# Reading a Nanobody Interface with AlpA

A loop tryptophan stands out in the binding site on prophage CP4-57 regulatory protein (AlpA) from Micromonosporaceae, the target of this nanobody. Every structure and binding effect described here is computed rather than measured.

Target sequence: MTRIPLMAIGEIRGRLGVGETRARVIVKRPGFPEPVWELSTGRVWLADEVEAWIAANRPDVAEPAEGDAGQ

Starting nanobody: QVQLVESGGGLVQAGGSLKVSCAASGRTISNYLMAWFRQAPGKEREFVSGISNDGETGYADSVKGRFTISRDNTKNTVSLQMDSLKPEDTAVYYCAAIRLDGGGYVDGLDVAYWGQGTQVTVSS

In silico complex, binder last:
């Protein structure tokens, strides 16, 4: 699976470690990045913009999870 | 299986225009989200533009108003018209087909196929 510089709601949900309902609330908040691509069936964001938002607003999860960084 | 082949790249002076095209073979692309990405030397691949199976478009801010994406499902192609080109647009441009999940909703993004790329060089 090729890593790409985009995120939909599923990638955002996984990155934040939250459920679907909470992810939908978070992406609608003032200050969350605008989607780069809006579809009738969903929205797509630039991954870099979402990561920048996480760094500023969720420092507890800002660095991507790596499983076992101690190994 | 789908094969994607880009064409139309080349050398153009700043302020000029160029159209790149992506031809798909093997299967129709009518059920895929289609997108263009680009990668300049030493940089990460970045999103340029996308178009849904319904024709809904998105553009990176750096190209809005200058680039126009279109698709022709009859010819099984997607194209990117690039106007007012800048040296910063110099990159290899890649076509990608993004799989929709079973319901047609965009919940996760899975690139099923990548093209080999076409070089666009904008001289000052």
């Amino acid at each position: 699976m090729t890593r790409i510089p985009l995120m939909a709601i599923g990638e955002i949900r996984g990155r934040l470690g939250v459920g679907e309902t909470r992810a939908r609330v978070i992406v609608k908040r003032p200050g969350f990045p605008e989607p780069v691509w809006e579809l009738s069936t969903g929205r797509v964001w630039l991954a870099d913009e979402v990561e920048a938002w996480i760094a500023a607003n969720r420092p507890d999860v800002a660095e991507p999870a790596e499983g076992d960084a101690g190994q | 299986q789908v094969q994607l082949v880009e064409s139309g790249g080349g050398l153009v002076q700043a302020g000029g225009s160029l159209k790149v095209s992506c031809a798909a073979s093997g299967r129709t692309i009518s059920n895929y989200l289609m997108a263009w990405f680009r990668q300049a030397p030493g940089k990460e691949r970045e999103f340029v533009s996308g178009i849904s199976n319904d024709g809904e478009t998105g553009y990176a801010d750096s190209v809005k108003g200058r680039f126009t994406i279109s698709r022709d499902n009859t010819k099984n192609t997607v194209s990117l018209q690039m106007d007012s080109l800048k040296p910063e647009d110099t990159a290899v441009y890649y076509c990608a087909a993004i799989r929709l999940d079973g319901g047609g909703y965009v919940d996760g993004l899975d690139v099923a196929y990548w093209g080999q790329g076409t070089q666009v060089t904008v001289s000052s």

Numbering runs sequentially along each chain, without an antibody scheme. Each design is built from, and compared with, the best so far, called the incumbent.

## 1. S52D

Binder S52, in CDR2, only grazes target W37 and L39. What does S52D do?

The design ranks worse. D52 packs against target L39 and hydrogen-bonds to S40, which also gains a bond from binder D54 but loses those from binder E56. Three acids may be crowding one serine.

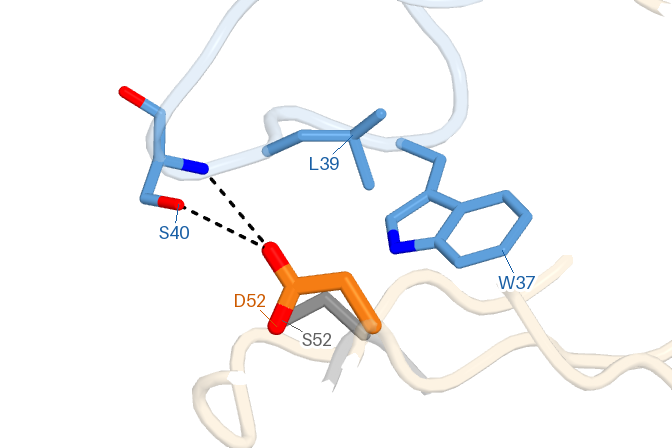
S52D beside target W37, L39 and S40, with the old side chain gray, the new one orange and target residues blue. These views use one predicted model apiece and draw its polar contacts as dashes; the text goes by what most predictions agree on, which may be fewer bonds.

## 2. G104S

In CDR3, binder G104 hydrogen-bonds through its backbone to target T41. How does G104S fare?

It is expected to hurt. S104 keeps no steady contact, and binder V106 loses its hold on target L39 and T41. The loop may need a backbone shape that favors glycine.

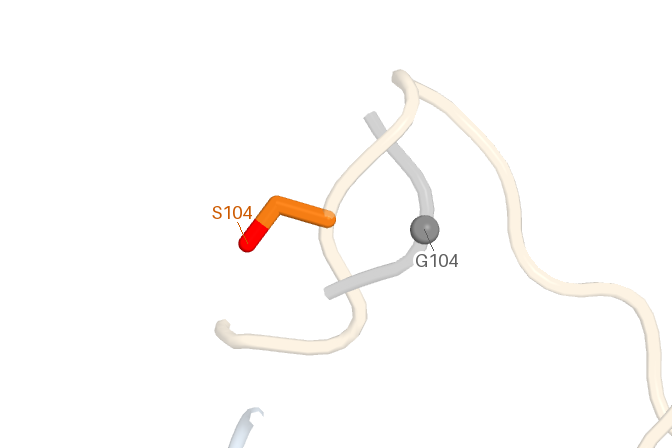
G104S, with no target residue near enough to draw.

## 3. L109D

Binder L109, in CDR3, nestles among target I4, L6, M7, A8 and V44, its backbone bonding to E11. What follows from L109D?

The swap is predicted to be very damaging. The nanobody adopts a different pose, with no steady contact from D109, probably because burying a charge among nonpolar residues is costly.

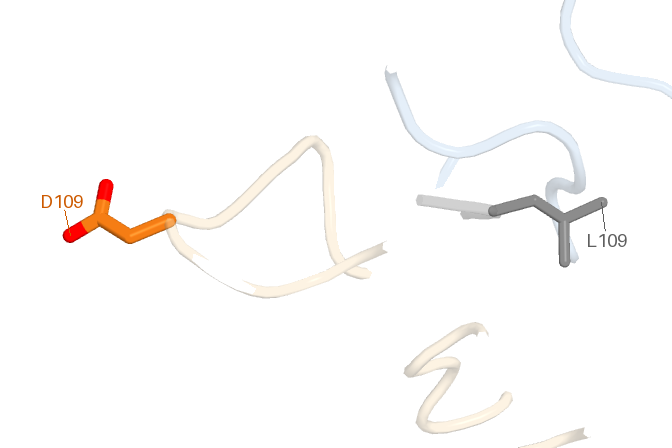
L109D, with the old binder laid onto the new pose and no target residue close enough to show.

## 4. Y105N

Binder Y105, in CDR3, rests against target T41. Where does Y105N land?

It comes out behind in the prediction. N105 scarcely reaches T41, and binder L109 and W114 lose contact with target V44 and I4, respectively. The small amide seems to offer nothing in place of the ring's packing.

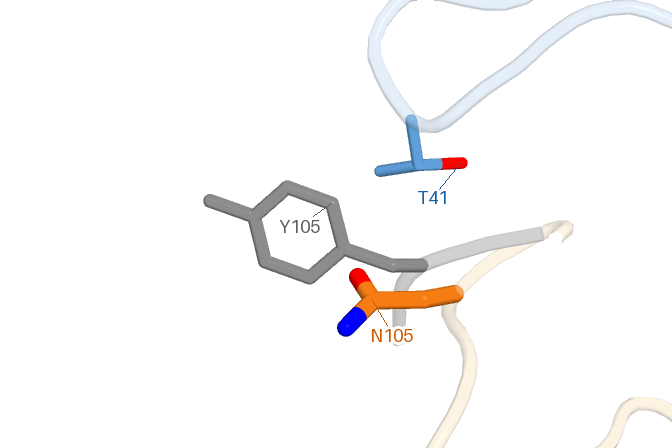
Y105N beside target T41.

## 5. S52E

Binder S52 still just brushes target W37 and L39. What about the longer acid in S52E?

This design ranks far worse. E52 packs against target L39 and S40 and bonds to S40, while binder E56 loses its L39 packing and S40 bonds. Competition between neighboring acids is again a plausible cause.

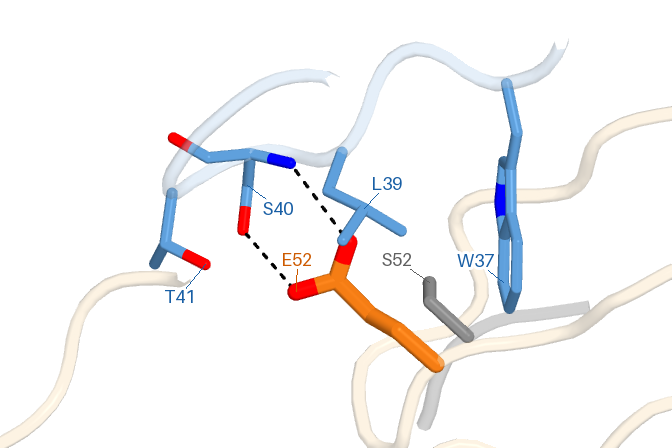
S52E with target W37, L39, S40 and T41.

## 6. G58T

Binder G58, in CDR2, lies in faint contact with target V36 and W37. How does G58T compare?

It is predicted to diminish binding. T58 packs against both and bonds to the V36 backbone, but binder F47 and E56 lose their contacts with target W37, and binder E44 approaches the like-charged target D48. The added bulk may nudge the chains out of register.

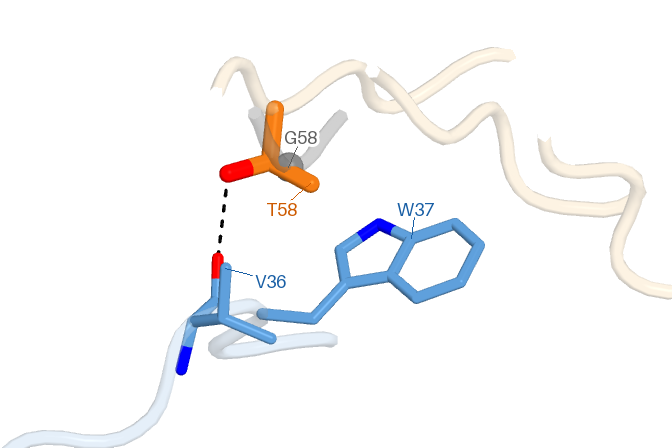
G58T beside target V36 and W37.

## 7. E56W

Binder E56, in CDR2, touches target L39, hydrogen-bonds to S40 and makes a backbone bond to W37. What does E56W bring?

It comes out ahead in the prediction and becomes the incumbent. W56 keeps the backbone bond and packs against target L39 and S40, while binder D54 takes over bonding to S40. A broad ring and one fewer acid probably suit this uncharged pair.

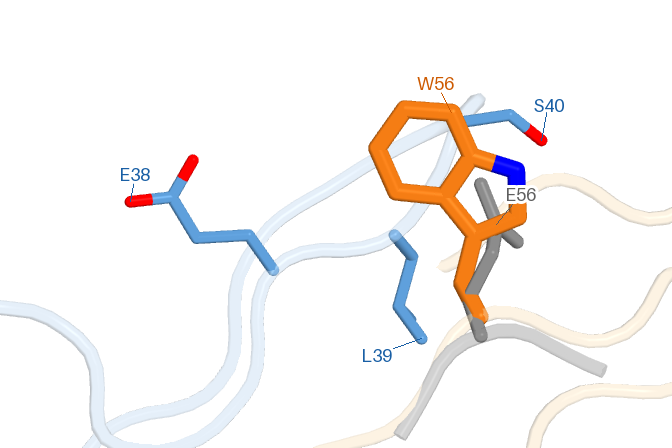
E56W with target E38, L39 and S40.

## 8. D54L

Binder D54, in CDR2, now hydrogen-bonds to target S40. What happens with D54L?

The swap is expected to hurt badly. L54 hardly meets S40, and its side chain cannot hydrogen-bond, which likely leaves the target hydroxyl without a partner.

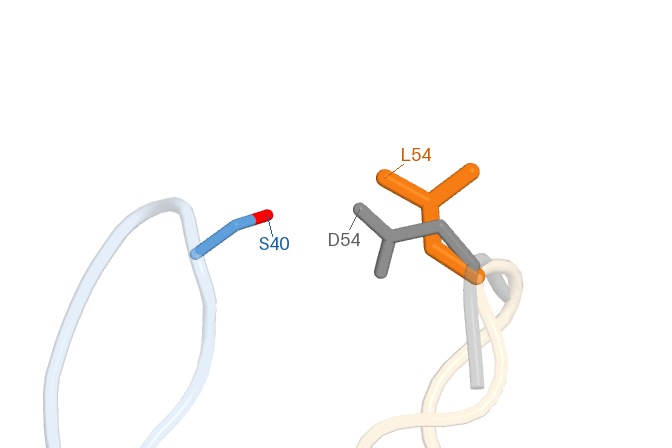
D54L beside target S40.

## 9. L33N

In CDR1, binder L33 leans on target W37. Does L33N change the ranking?

It ranks worse. N33 still touches W37, while nearby packing shifts and binder V106 trades target L39 for T41. An amide may be a poorer match than leucine for the aromatic ring.

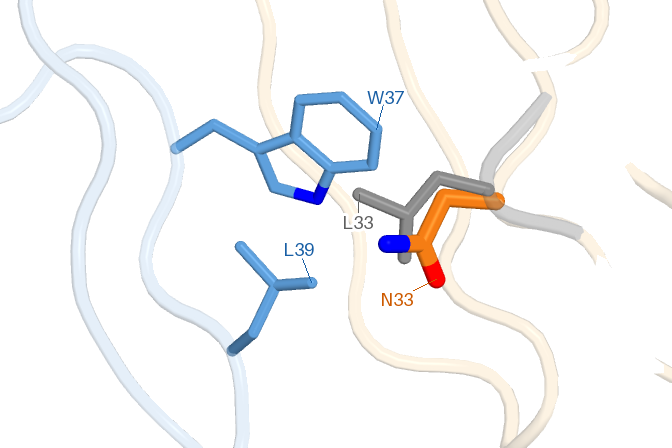
L33N with target W37 and L39.

## 10. L109S

Binder L109 remains surrounded by target I4, L6, M7, A8 and V44. How does the small, neutral replacement in L109S do?

It falls far behind in the prediction, and no reliable pose emerges. Since serine and aspartate both do poorly, losing leucine's nonpolar bulk is the likely common cause.

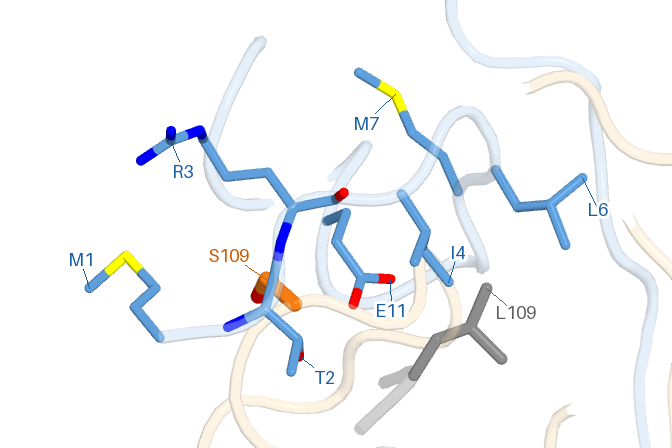
L109S laid onto the earlier design's pose, near target residues including I4, L6, M7 and E11.

## 11. Y105E

The ring of binder Y105 packs against target T41. What is the effect of Y105E?

It is predicted to boost binding and joins E56W in the incumbent. E105 forms a salt bridge with target R24, which neutral asparagine could not supply. That apparently outweighs its nearness to the acidic target E20 and the loss of binder G104's bond to target T41.

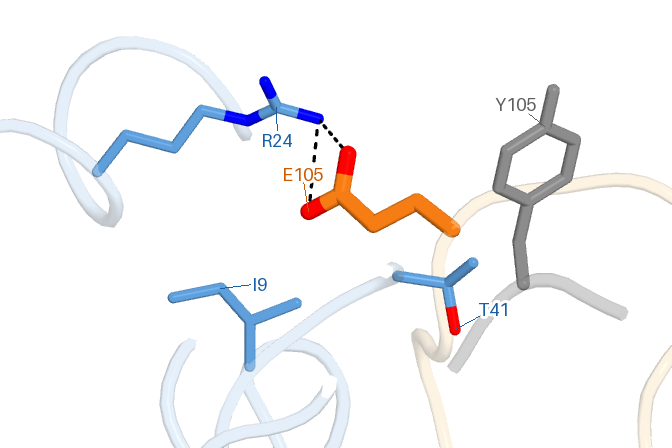
Y105E with target I9, R24 and T41.

## 12. S52D + D54L

Binder S52 skims target W37 and L39, while binder D54 bonds to target S40. What does S52D + D54L yield?

The pair ranks better, and both swaps are carried forward. D52 bonds to the side chain and backbone of target S40, L54 packs against it, and binder G104 regains its bond to target T41.

Each swap ranks worse alone, though in earlier backgrounds. Here D52 probably replaces the bond that D54 gives up, with no rival acid left at binder position 54 or 56.

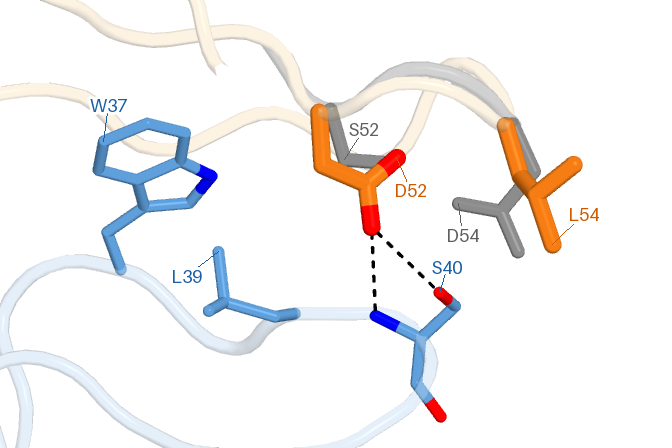
S52D + D54L with target W37, L39 and S40.

## 13. G58I

Binder G58 makes only glancing contact with target V36 and W37. How does G58I turn out?

It is predicted to be severely damaging, and the nanobody cannot be placed with confidence. There may be too little room for a branched side chain.

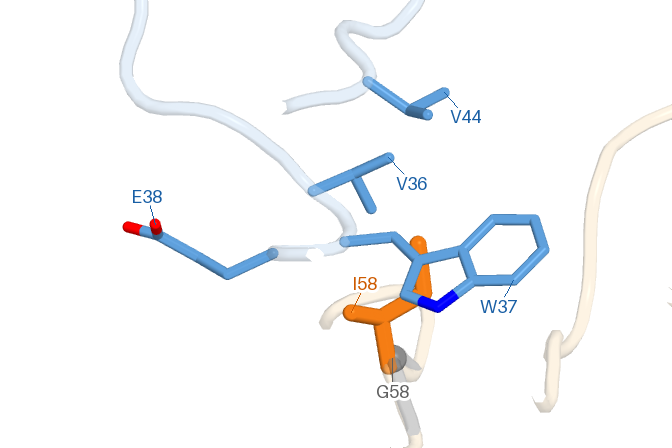
G58I laid onto the earlier design's pose, with target V36, W37, E38 and V44.

## 14. I51D

Binder I51, in CDR2, hardly reaches target W37. Does I51D matter?

The design ranks far worse. D51 is just as peripheral, and the few contact changes elsewhere do not explain the drop. Isoleucine may instead support the nanobody's own fold.

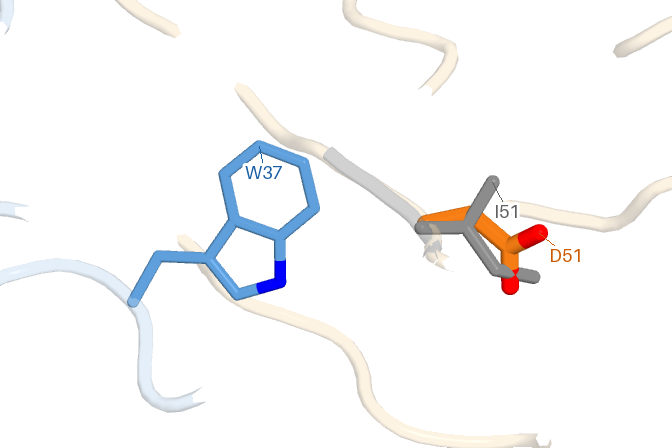
I51D near target W37.

## 15. A35F

Binder A35, in CDR1, lightly brushes target W37. What comes of A35F?

It is predicted to diminish binding sharply. F35 packs against target I4, L6 and W37, but binder G104, E105 and L109 lose contacts with target T41, G42 and I4, respectively. The ring seems to gain its place at the expense of CDR3.

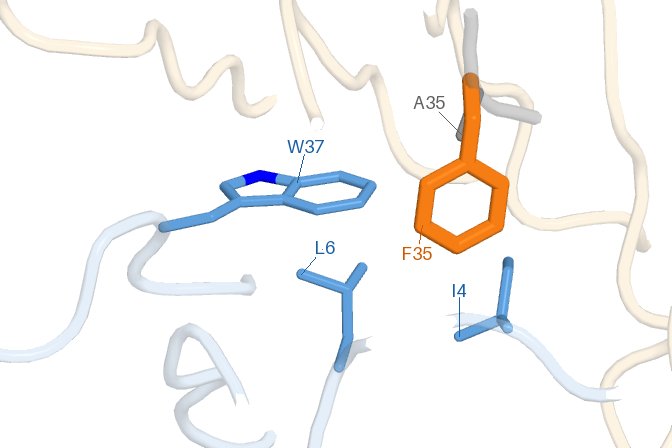
A35F with target I4, L6 and W37.

## 16. W56L + G58S

Binder W56 covers target L39 and S40 and makes a backbone bond to W37, while binder G58 grazes target V36 and W37. Where does W56L + G58S rank?

It comes out far behind in the prediction. S58 bonds to the target V36 backbone and packs against W37, but L56 retains none of tryptophan's firm contacts. Binder E44 again nears target D48. Lost packing and crowding could both contribute, and neither swap can be singled out.

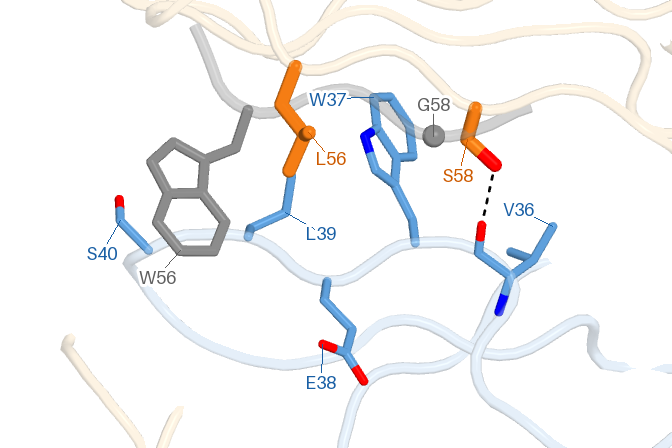
W56L + G58S along target V36 through S40.

## 17. T57R + G58D

In CDR2, binder T57 skims target W37 and E38, and binder G58 skims target V36 and W37. What does T57R + G58D do?

The pair is expected to hurt greatly and yields no trustworthy pose. Crowding at binder position 58 would fit the earlier designs, but the arginine may be responsible too.

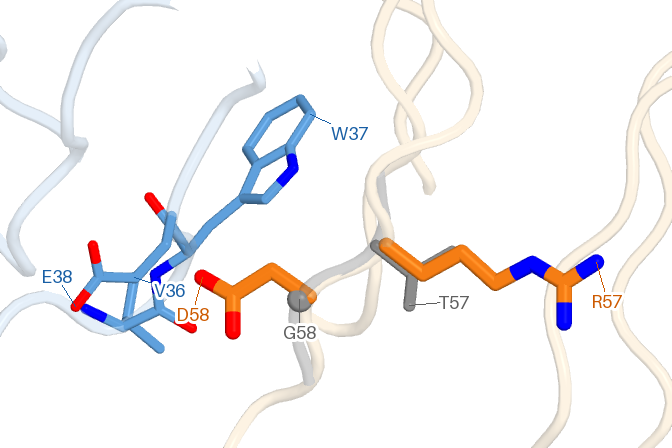
T57R + G58D laid onto the earlier design's pose, with target V36, W37 and E38.

## The final design

Design 12 is the overall best. It carries S52D + D54L + E56W + Y105E, ranks far better than the start and has a confidently predicted interface.

Final nanobody: QVQLVESGGGLVQAGGSLKVSCAASGRTISNYLMAWFRQAPGKEREFVSGIDNLGWTGYADSVKGRFTISRDNTKNTVSLQMDSLKPEDTAVYYCAAIRLDGGGEVDGLDVAYWGQGTQVTVSS

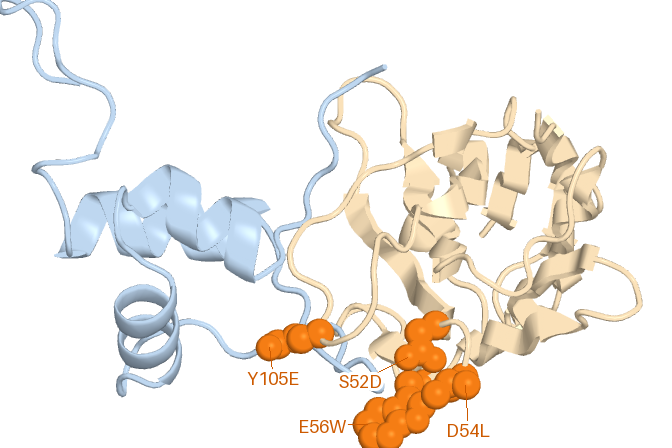
The final complex, with the target pale blue, the binder pale orange and side chains that differ from the start as orange spheres.

## What AlpA wants from a binder

The predictions favor nonpolar cover for the target's N-terminal stretch and W37. Binder L109 fills the patch formed by target I4, L6, M7, A8 and V44, and binder V111 and W114 add packing on target I4. The binder's framework F37 covers target P5 and L6, while its F47 and L33 meet target W37.

Around target S40, they favor a single hydrogen-bonding acid with hydrophobic neighbors, best supplied here by binder D52, L54 and W56. In CDR3, they favor acids at 105 and 107 facing target R24 and R13, with backbone bonds from binder G104 and V106 to target T41 and from binder D107 to target G10.

On the binder, they favor keeping glycine at 58 and 104, alanine at 35 and isoleucine at 51. They disfavor polar replacements at 33 or 109, clustered acids in CDR2, and leaving target S40 without a hydrogen-bond partner. Several designs gain contacts yet rank worse, so each new contact has to be weighed against those it displaces.